# An antibody Fv against a putative snRNP Sm-like protein

The starting design is an antibody Fv that lies across a helix and the neighbouring strands of its target, a putative snRNP Sm-like protein. Every structure and effect on binding here is a computed estimate, not a measurement.

Target: MLERGLMGQRPLDILNESLNGPVIVKLKDGRVFRGELQGYDIHMNLVMDKTEEVAEGAVARNIGTVIVRGDNVVYISP

Starting design: VH: QVQLVQSGAEVKKPGSSVKVSCKASGGSFSITGVSWVRQAPGQGLEWMGGIFRVFGVINYAQKFQGRVTITADESSAYMELSSLRSEDTAVYYCATAKFTGIGYLSEYWGQGTLVTVSS VL: DIQMTQSPSTLSASVGDRVTITCRASQNIKKYLAWYQQKPGKAPNLLIYKASKLHTGVPSRFSGSGSGTEFTLTISSLQPDDLATYYCQQAYGPPTFGQGTKVEVK

Structure prediction before any mutation:
Amino acid sequence: MLERGLMGQRPLDILNESLNGPVIVKLKDGRVFRGELQGYDIHMNLVMDKTEEVAEGAVARNIGTVIVRGDNVVYISP
Amino acid sequence: QVQLVQSGAEVKKPGSSVKVSCKASGGSFSITGVSWVRQAPGQGLEWMGGIFRVFGVINYAQKFQGRVTITADESSAYMELSSLRSEDTAVYYCATAKFTGIGYLSEYWGQGTLVTVSS
Amino acid sequence: DIQMTQSPSTLSASVGDRVTITCRASQNIKKYLAWYQQKPGKAPNLLIYKASKLHTGVPSRFSGSGSGTEFTLTISSLQPDDLATYYCQQAYGPPTFGQGTKVEVK
């Protein structure tokens, strides 16, 4: 019974599906980053690579490798 | 891609310690994790532990708790195994790793370091 | 610990054959499953992660499938270069490997 209930999807499972793949991250200060997800922890701290800041529908700057703290994230989209 | 170069083969006596190094070339360990895996002659792979410096994470397999120490700086990772026994004779691999909050995914492997423990 | 059991332990097949290797987990590991190839005398190479995602540079004849407790690695058309031992590894908890499947090419 309990083991069947453990098959539910967790937020980390959604992140795992994006590992080595594209993600879009909205930050609390309004910035939007898109890049490749390279790692994460249980607090949703993220390591991203090939990261671009997007502003007004266009690339505002190339960031490259960045660590995004989970407490600054509004949403993460695969 | 990043290449990992490990320290050379070692011959050790029982009861001593070994420290295997793993140097990154074309990359670093500042945001890339490291996984350590060993393989006894003719045997399968056995995970020993890993480190993900950027999140302050170090994990050890239960079997090696108390005997293994894993450290890293930006360019190098180290695995030290103490109180060596003959059954610790194995090839020791480092690998770059992605940390997924739960586990480690070993992506790019070093060439291996043979550690022989004999009297 | 999550135990990983592979079958078969050894198989022998001809060039061009379809080869299937099975990996079973002792508990539900969702899609936290990787496959590694180790050629004789060499370090392992990552082939597949997230159960079915090919790692960079891996030939398309390799594929993976499964979720939960049952996983397969398939080589659609075996090549001489595929002589190796194949290992599954779960990453749902502290990593553990299957015992390996040795593939011999005739």

Binder residues carry H: (heavy) or L: (light), and target residues have no prefix. Numbering is sequential along each chain.

In CDR-H3, H:F99 and H:G101 form main-chain hydrogen bonds with strand residue Y40, while H:K98 bonds to N20 and Q38. From CDR-H2, H:F55 rests on the sheet around D41 and V47. The light chain meets the helix at D13, N16 and E17. Each variant is made from, and compared with, the best design so far, called the parent.

## 1. H:L105P

H:L105P is predicted to hurt binding. The leucine only grazes L19, yet with proline the Fv has no reliable placement. Proline's constrained backbone may distort CDR-H3. The parent stays.

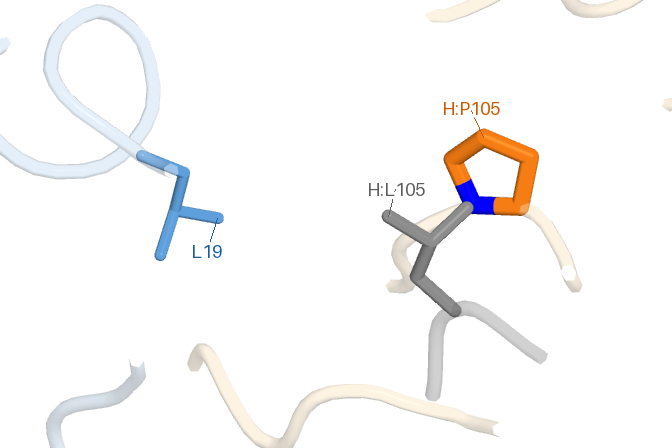
H:L105P beside L19, with the old side chain gray, the new one orange and the target blue. The close-ups each come from a single predicted structure, whose polar contacts are dashed; the text counts only contacts that most of the models share.

## 2. H:T100K and H:G101Y

The H:T100K, H:G101Y variant underperforms the parent in modelled binding. Both original residues hydrogen-bond to Y40, and the threonine also touches L19. No dependable complex emerges, perhaps because two large side chains crowd a loop that runs close against the strand.

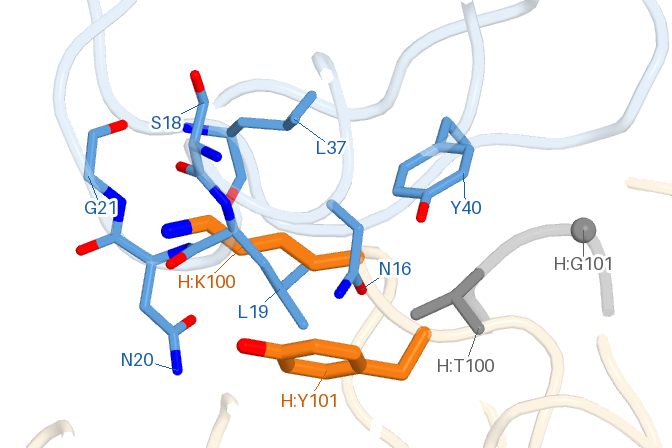
H:T100K and H:G101Y laid onto the parent's pose, near N16, L19 and Y40.

## 3. H:G101R

H:G101R makes for a worse predicted binder. Glycine pairs its backbone with Y40, whereas the arginine variant cannot be placed with confidence. This single mutation suggests that the pairing needs glycine's small size or backbone freedom.

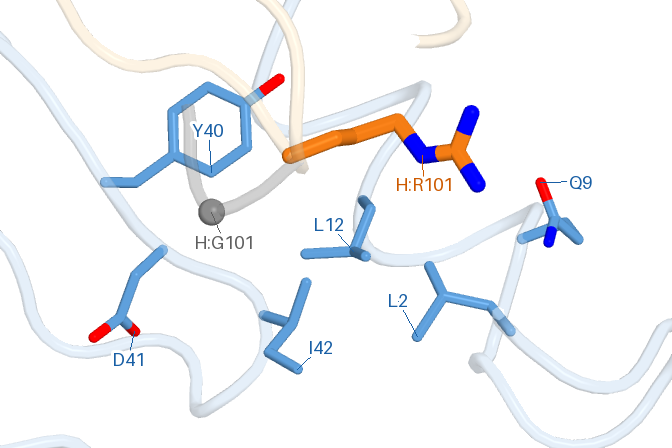
H:G101R near Y40, D41 and I42.

## 4. H:I58T and L:P94Y

As far as predicted binding goes, H:I58T with L:P94Y is detrimental. Neither original residue touches the target consistently, so the contacts do not explain why the docking becomes uncertain. The starting design remains the parent.

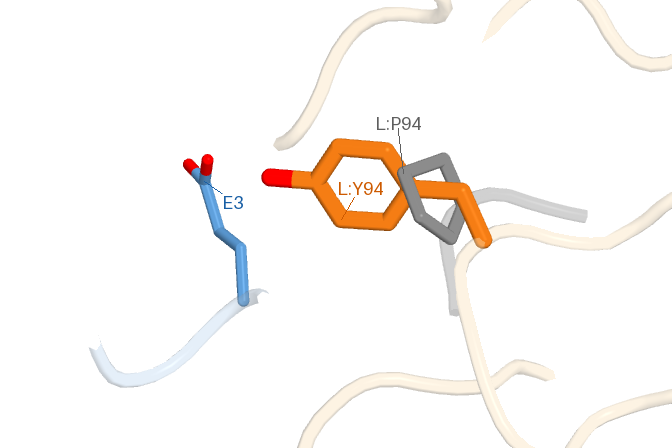
L:P94Y with target residue E3.

## 5. H:F99Y and L:K50H

With H:F99Y and L:K50H, predicted binding improves, and both are carried forward. Tyrosine keeps the Y40 backbone bond and the D41 contact. Histidine trades lysine's bonds to the E17 and L19 backbones for one to N16, and lies against N16 and E17. Nearby, L:K53 gains contact with E17, and L:Y49 moves its hydrogen bond from N20 to the L19 backbone. A compact polar ring may suit this helix, but neither mutation is tested alone.

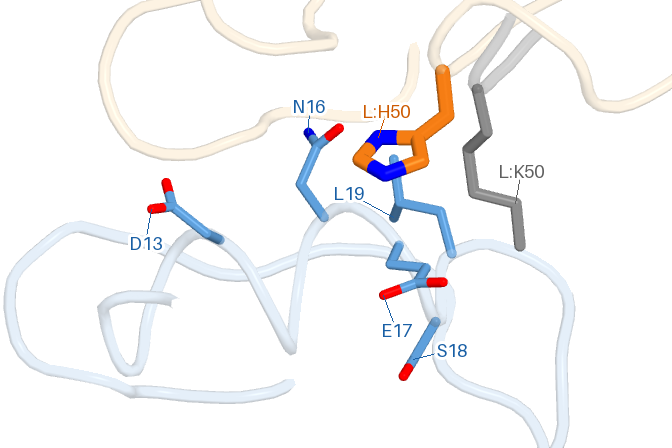
L:K50H beside N16, E17 and L19.

## 6. H:V54I and H:K98F

For H:V54I with H:K98F, predicted affinity declines sharply. In the parent, the valine touches I67 and the lysine donates hydrogen bonds to N20 and Q38. Phenylalanine cannot supply those bonds, which may be why no convincing complex forms, although the larger isoleucine could contribute.

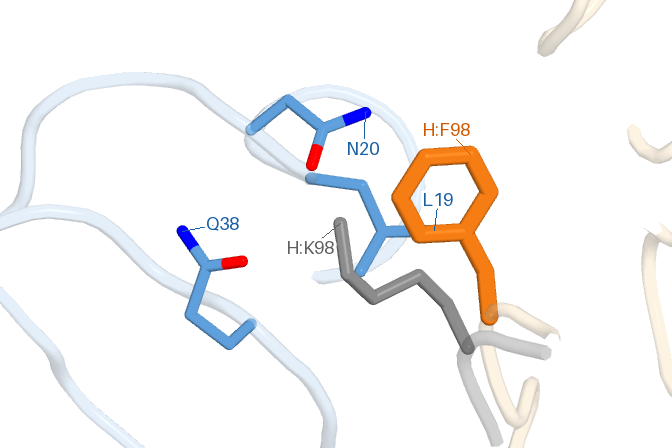
H:K98F laid onto the parent's pose, near L19, N20 and Q38.

## 7. H:K98R and H:G101M

H:K98R with H:G101M is computed to hurt binding badly. The binding mode becomes uncertain. Arginine keeps the charge but offers N20 and Q38 a different geometry, and methionine adds bulk where glycine meets Y40. Either could be responsible.

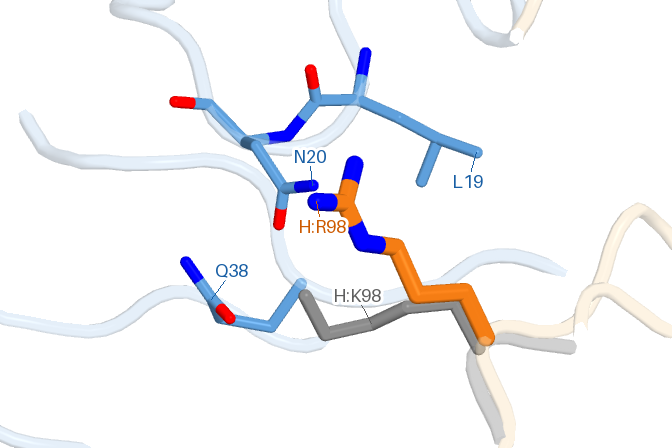
H:K98R superposed on the parent's pose, with L19, N20 and Q38.

## 8. L:A91G

L:A91G outperforms the parent in predicted binding and is kept. Neither alanine nor glycine holds a target contact, so the effect is presumably indirect. The heavy chain's contacts shift: H:V54 gains V47, H:F55 gains G39 and H:I31 gains I67, while H:I31 and H:F52 leave V47.

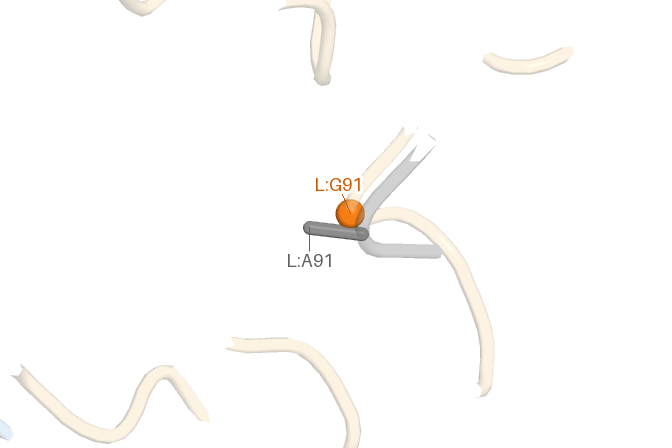
L:A91G, with no target residue close enough to draw.

## 9. H:I102E and L:Y92T

H:I102E with L:Y92T makes for a worse binder in the prediction, so the parent stays. Glutamate replaces a glancing contact with I42 by a salt bridge to R10, while threonine gives up tyrosine's faint touch on R10. H:K98 also loses contact with L19. The new charge pair is evidently not enough in this setting.

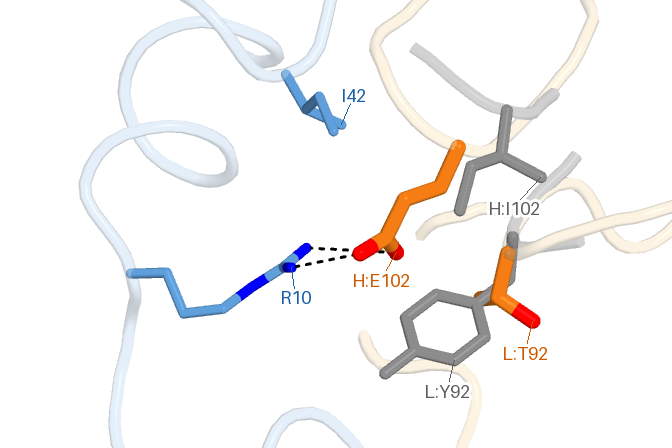
H:I102E and L:Y92T near R10 and I42.

## 10. H:F52S and H:I58T

For modelled binding, H:F52S with H:I58T is beneficial, and this variant becomes the parent. Both CDR-H2 positions become smaller and more polar. Neither engages the target steadily before or after, so the contacts leave the gain unexplained.

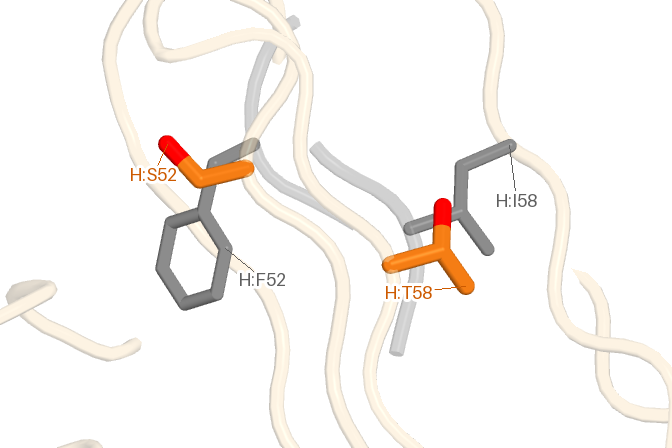
H:F52S and H:I58T, with no target residue near enough to show.

## 11. H:F55I and L:Y92L

With H:F55I and L:Y92L, predicted binding deteriorates greatly. The phenyl ring spans G39, Y40, D41, N45 and V47, whereas isoleucine reaches only D41 and V47. Position L:92 has no lasting contact either way, so reduced coverage of the sheet is the likelier cause.

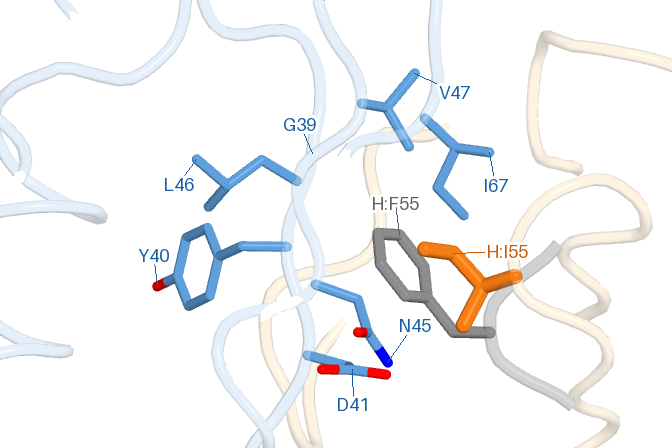
H:F55I against the sheet around Y40, D41 and V47.

## 12. H:F55N and L:Y92K

For H:F55N with L:Y92K, expected affinity falls steeply. The Fv finds no well-defined position. Asparagine is probably too small and polar to replace the ring on the sheet, and the added lysine may be unwelcome near R10.

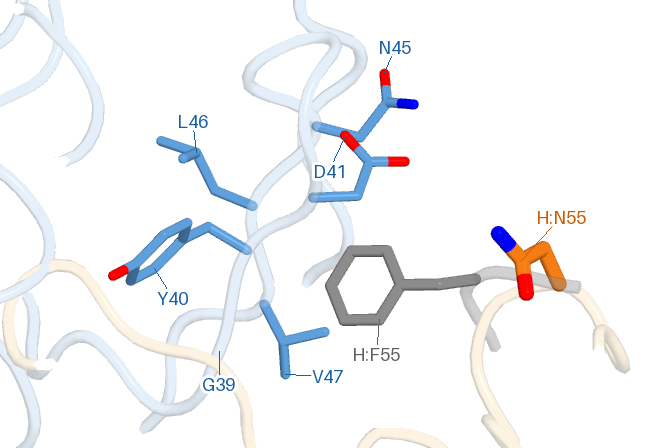
H:F55N laid onto the parent's pose, near Y40, D41, N45 and V47.

## 13. H:F55T and H:Y99M

H:F55T with H:Y99M is predicted to hurt binding severely. The Fv docks differently: threonine holds none of the ring's sheet contacts, and methionine merely brushes I24 instead of pairing with Y40. Removing both aromatics beside D41 plausibly undermines the original arrangement.

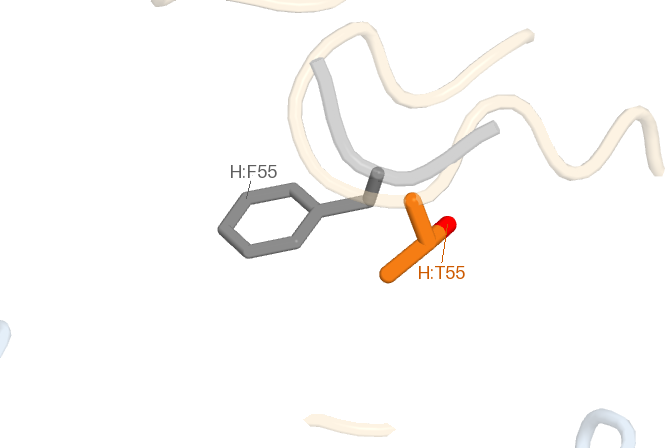
H:F55T with the parent laid onto the new pose and no target residue close enough to draw.

## 14. H:T100Q

H:T100Q underperforms the parent by a wide margin in computed binding. Glutamine keeps the contacts with L19 and Y40 and even adds a backbone hydrogen bond to Y40. The contacts do not account for the loss, though a longer, more flexible side chain may be costly here.

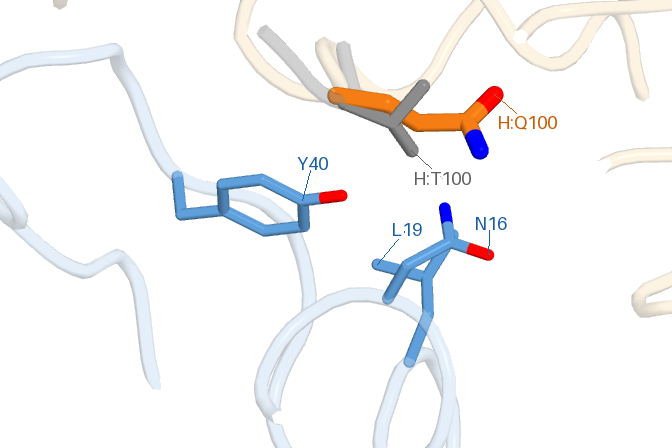
H:T100Q among N16, L19 and Y40.

## 15. H:G101T and H:L105F

H:G101T with H:L105F makes for a far worse predicted binder. Threonine touches D41 but loses glycine's backbone bond to Y40. Phenylalanine only skims L19 and N20, where leucine sits against L19. Both changes may matter, and the result fits a preference for glycine at H:101.

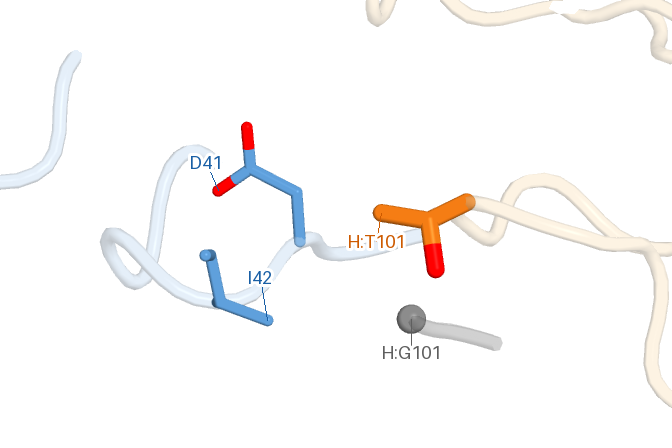
H:G101T near D41 and I42, with the parent laid onto the new pose.

## 16. H:I102E and L:Y92T

On the current parent, H:I102E with L:Y92T is beneficial for predicted binding, and both are kept. Glutamate again bridges to R10, and threonine makes no stable contact. This parent differs from that of variant 9 only by H:F52S and H:I58T. Here neither replaced residue has a steady contact to give up, and H:K98 keeps L19, although H:T100 loses it. The salt bridge may therefore come at a lower cost.

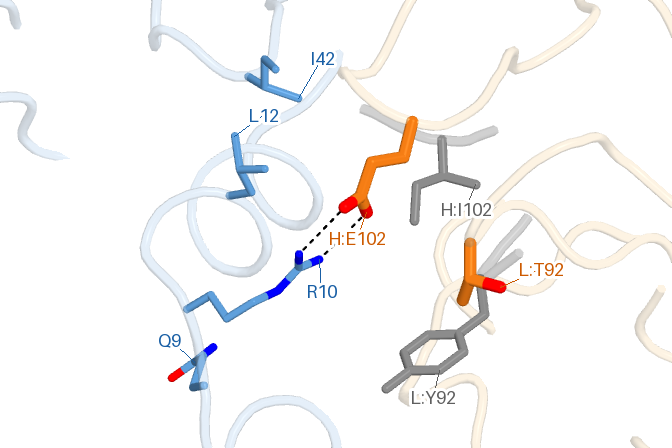
H:I102E and L:Y92T near Q9, R10, L12 and I42.

## 17. H:K98T and H:Y99R

With H:K98T and H:Y99R, modelled binding deteriorates heavily. No trustworthy docking results. Threonine is probably too short to reproduce lysine's bonds to N20 and Q38, and arginine replaces the aromatic residue that pairs with Y40 and leans on D41.

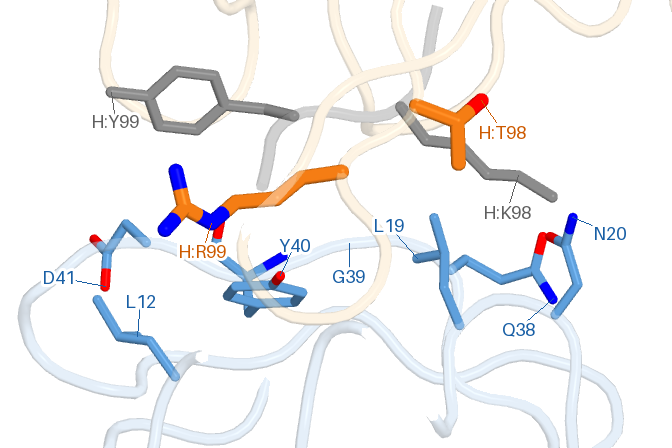
H:K98T and H:Y99R laid onto the parent's pose, near N20, Q38, Y40 and D41.

## 18. L:K30R and L:Y32R

For L:K30R with L:Y32R, predicted affinity declines drastically, and the parent stays. The lysine forms a salt bridge with D13, while the tyrosine hydrogen-bonds to D13 and rests against N16. The variant has no secure placement, perhaps because it loses the ring and adds positive charge near R10.

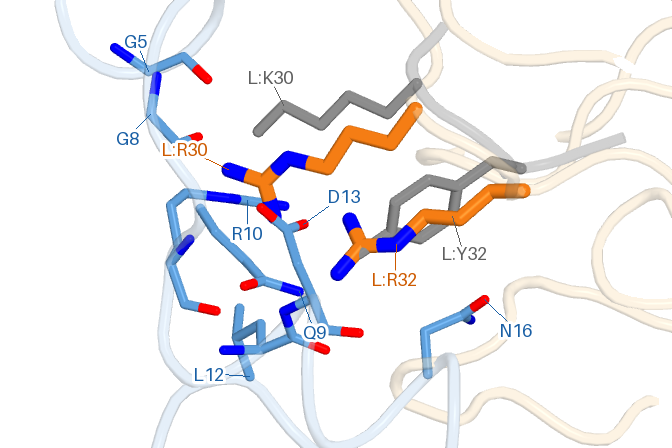
L:K30R and L:Y32R laid onto the parent's pose, near R10, D13 and N16.

## The final design

Variant 16 is the best overall, with far better predicted binding than the start and a confidently modelled interface. It carries H:F52S, H:I58T, H:F99Y, H:I102E, L:K50H, L:A91G and L:Y92T.

Final design: VH: QVQLVQSGAEVKKPGSSVKVSCKASGGSFSITGVSWVRQAPGQGLEWMGGISRVFGVTNYAQKFQGRVTITADESSAYMELSSLRSEDTAVYYCATAKYTGEGYLSEYWGQGTLVTVSS VL: DIQMTQSPSTLSASVGDRVTITCRASQNIKKYLAWYQQKPGKAPNLLIYHASKLHTGVPSRFSGSGSGTEFTLTISSLQPDDLATYYCQQGTGPPTFGQGTKVEVK

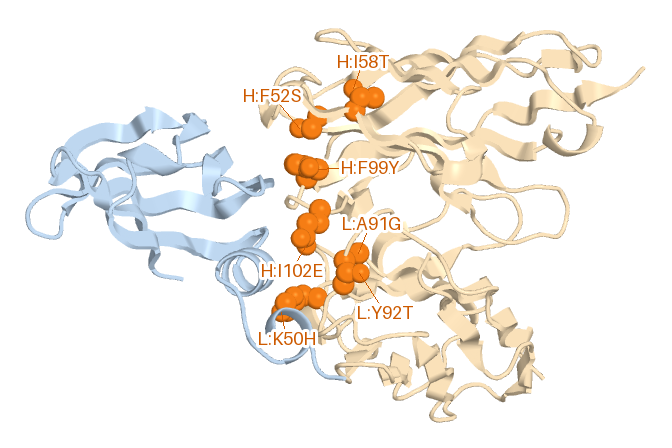
The final complex, with the target pale blue, the binder pale orange and the mutated side chains as orange spheres.

## What this target wants

The predictions favor a CDR-H3 that pairs its backbone with Y40, using an aromatic at H:99, threonine at H:100 and glycine at H:101. Around that core, they favor lysine at H:98 for N20 and Q38, leucine at H:105 for L19, and phenylalanine at H:55 across the sheet. Along the helix, the preferred set is L:K30 and L:Y32 at D13, with L:H50 at N16 and E17. Glutamate at H:102 can reach R10, but its pairing with L:Y92T helps only once H:S52 and H:T58 are in place.

The predictions disfavor longer side chains at H:100, replacing H:G101, and proline at H:105. Variants that replace H:F55 or H:K98, or put arginines at L:30 and L:32, also fare poorly, though these changes are only tested in pairs. An added contact does not guarantee a predicted gain, and smaller side chains just outside the interface can bring one.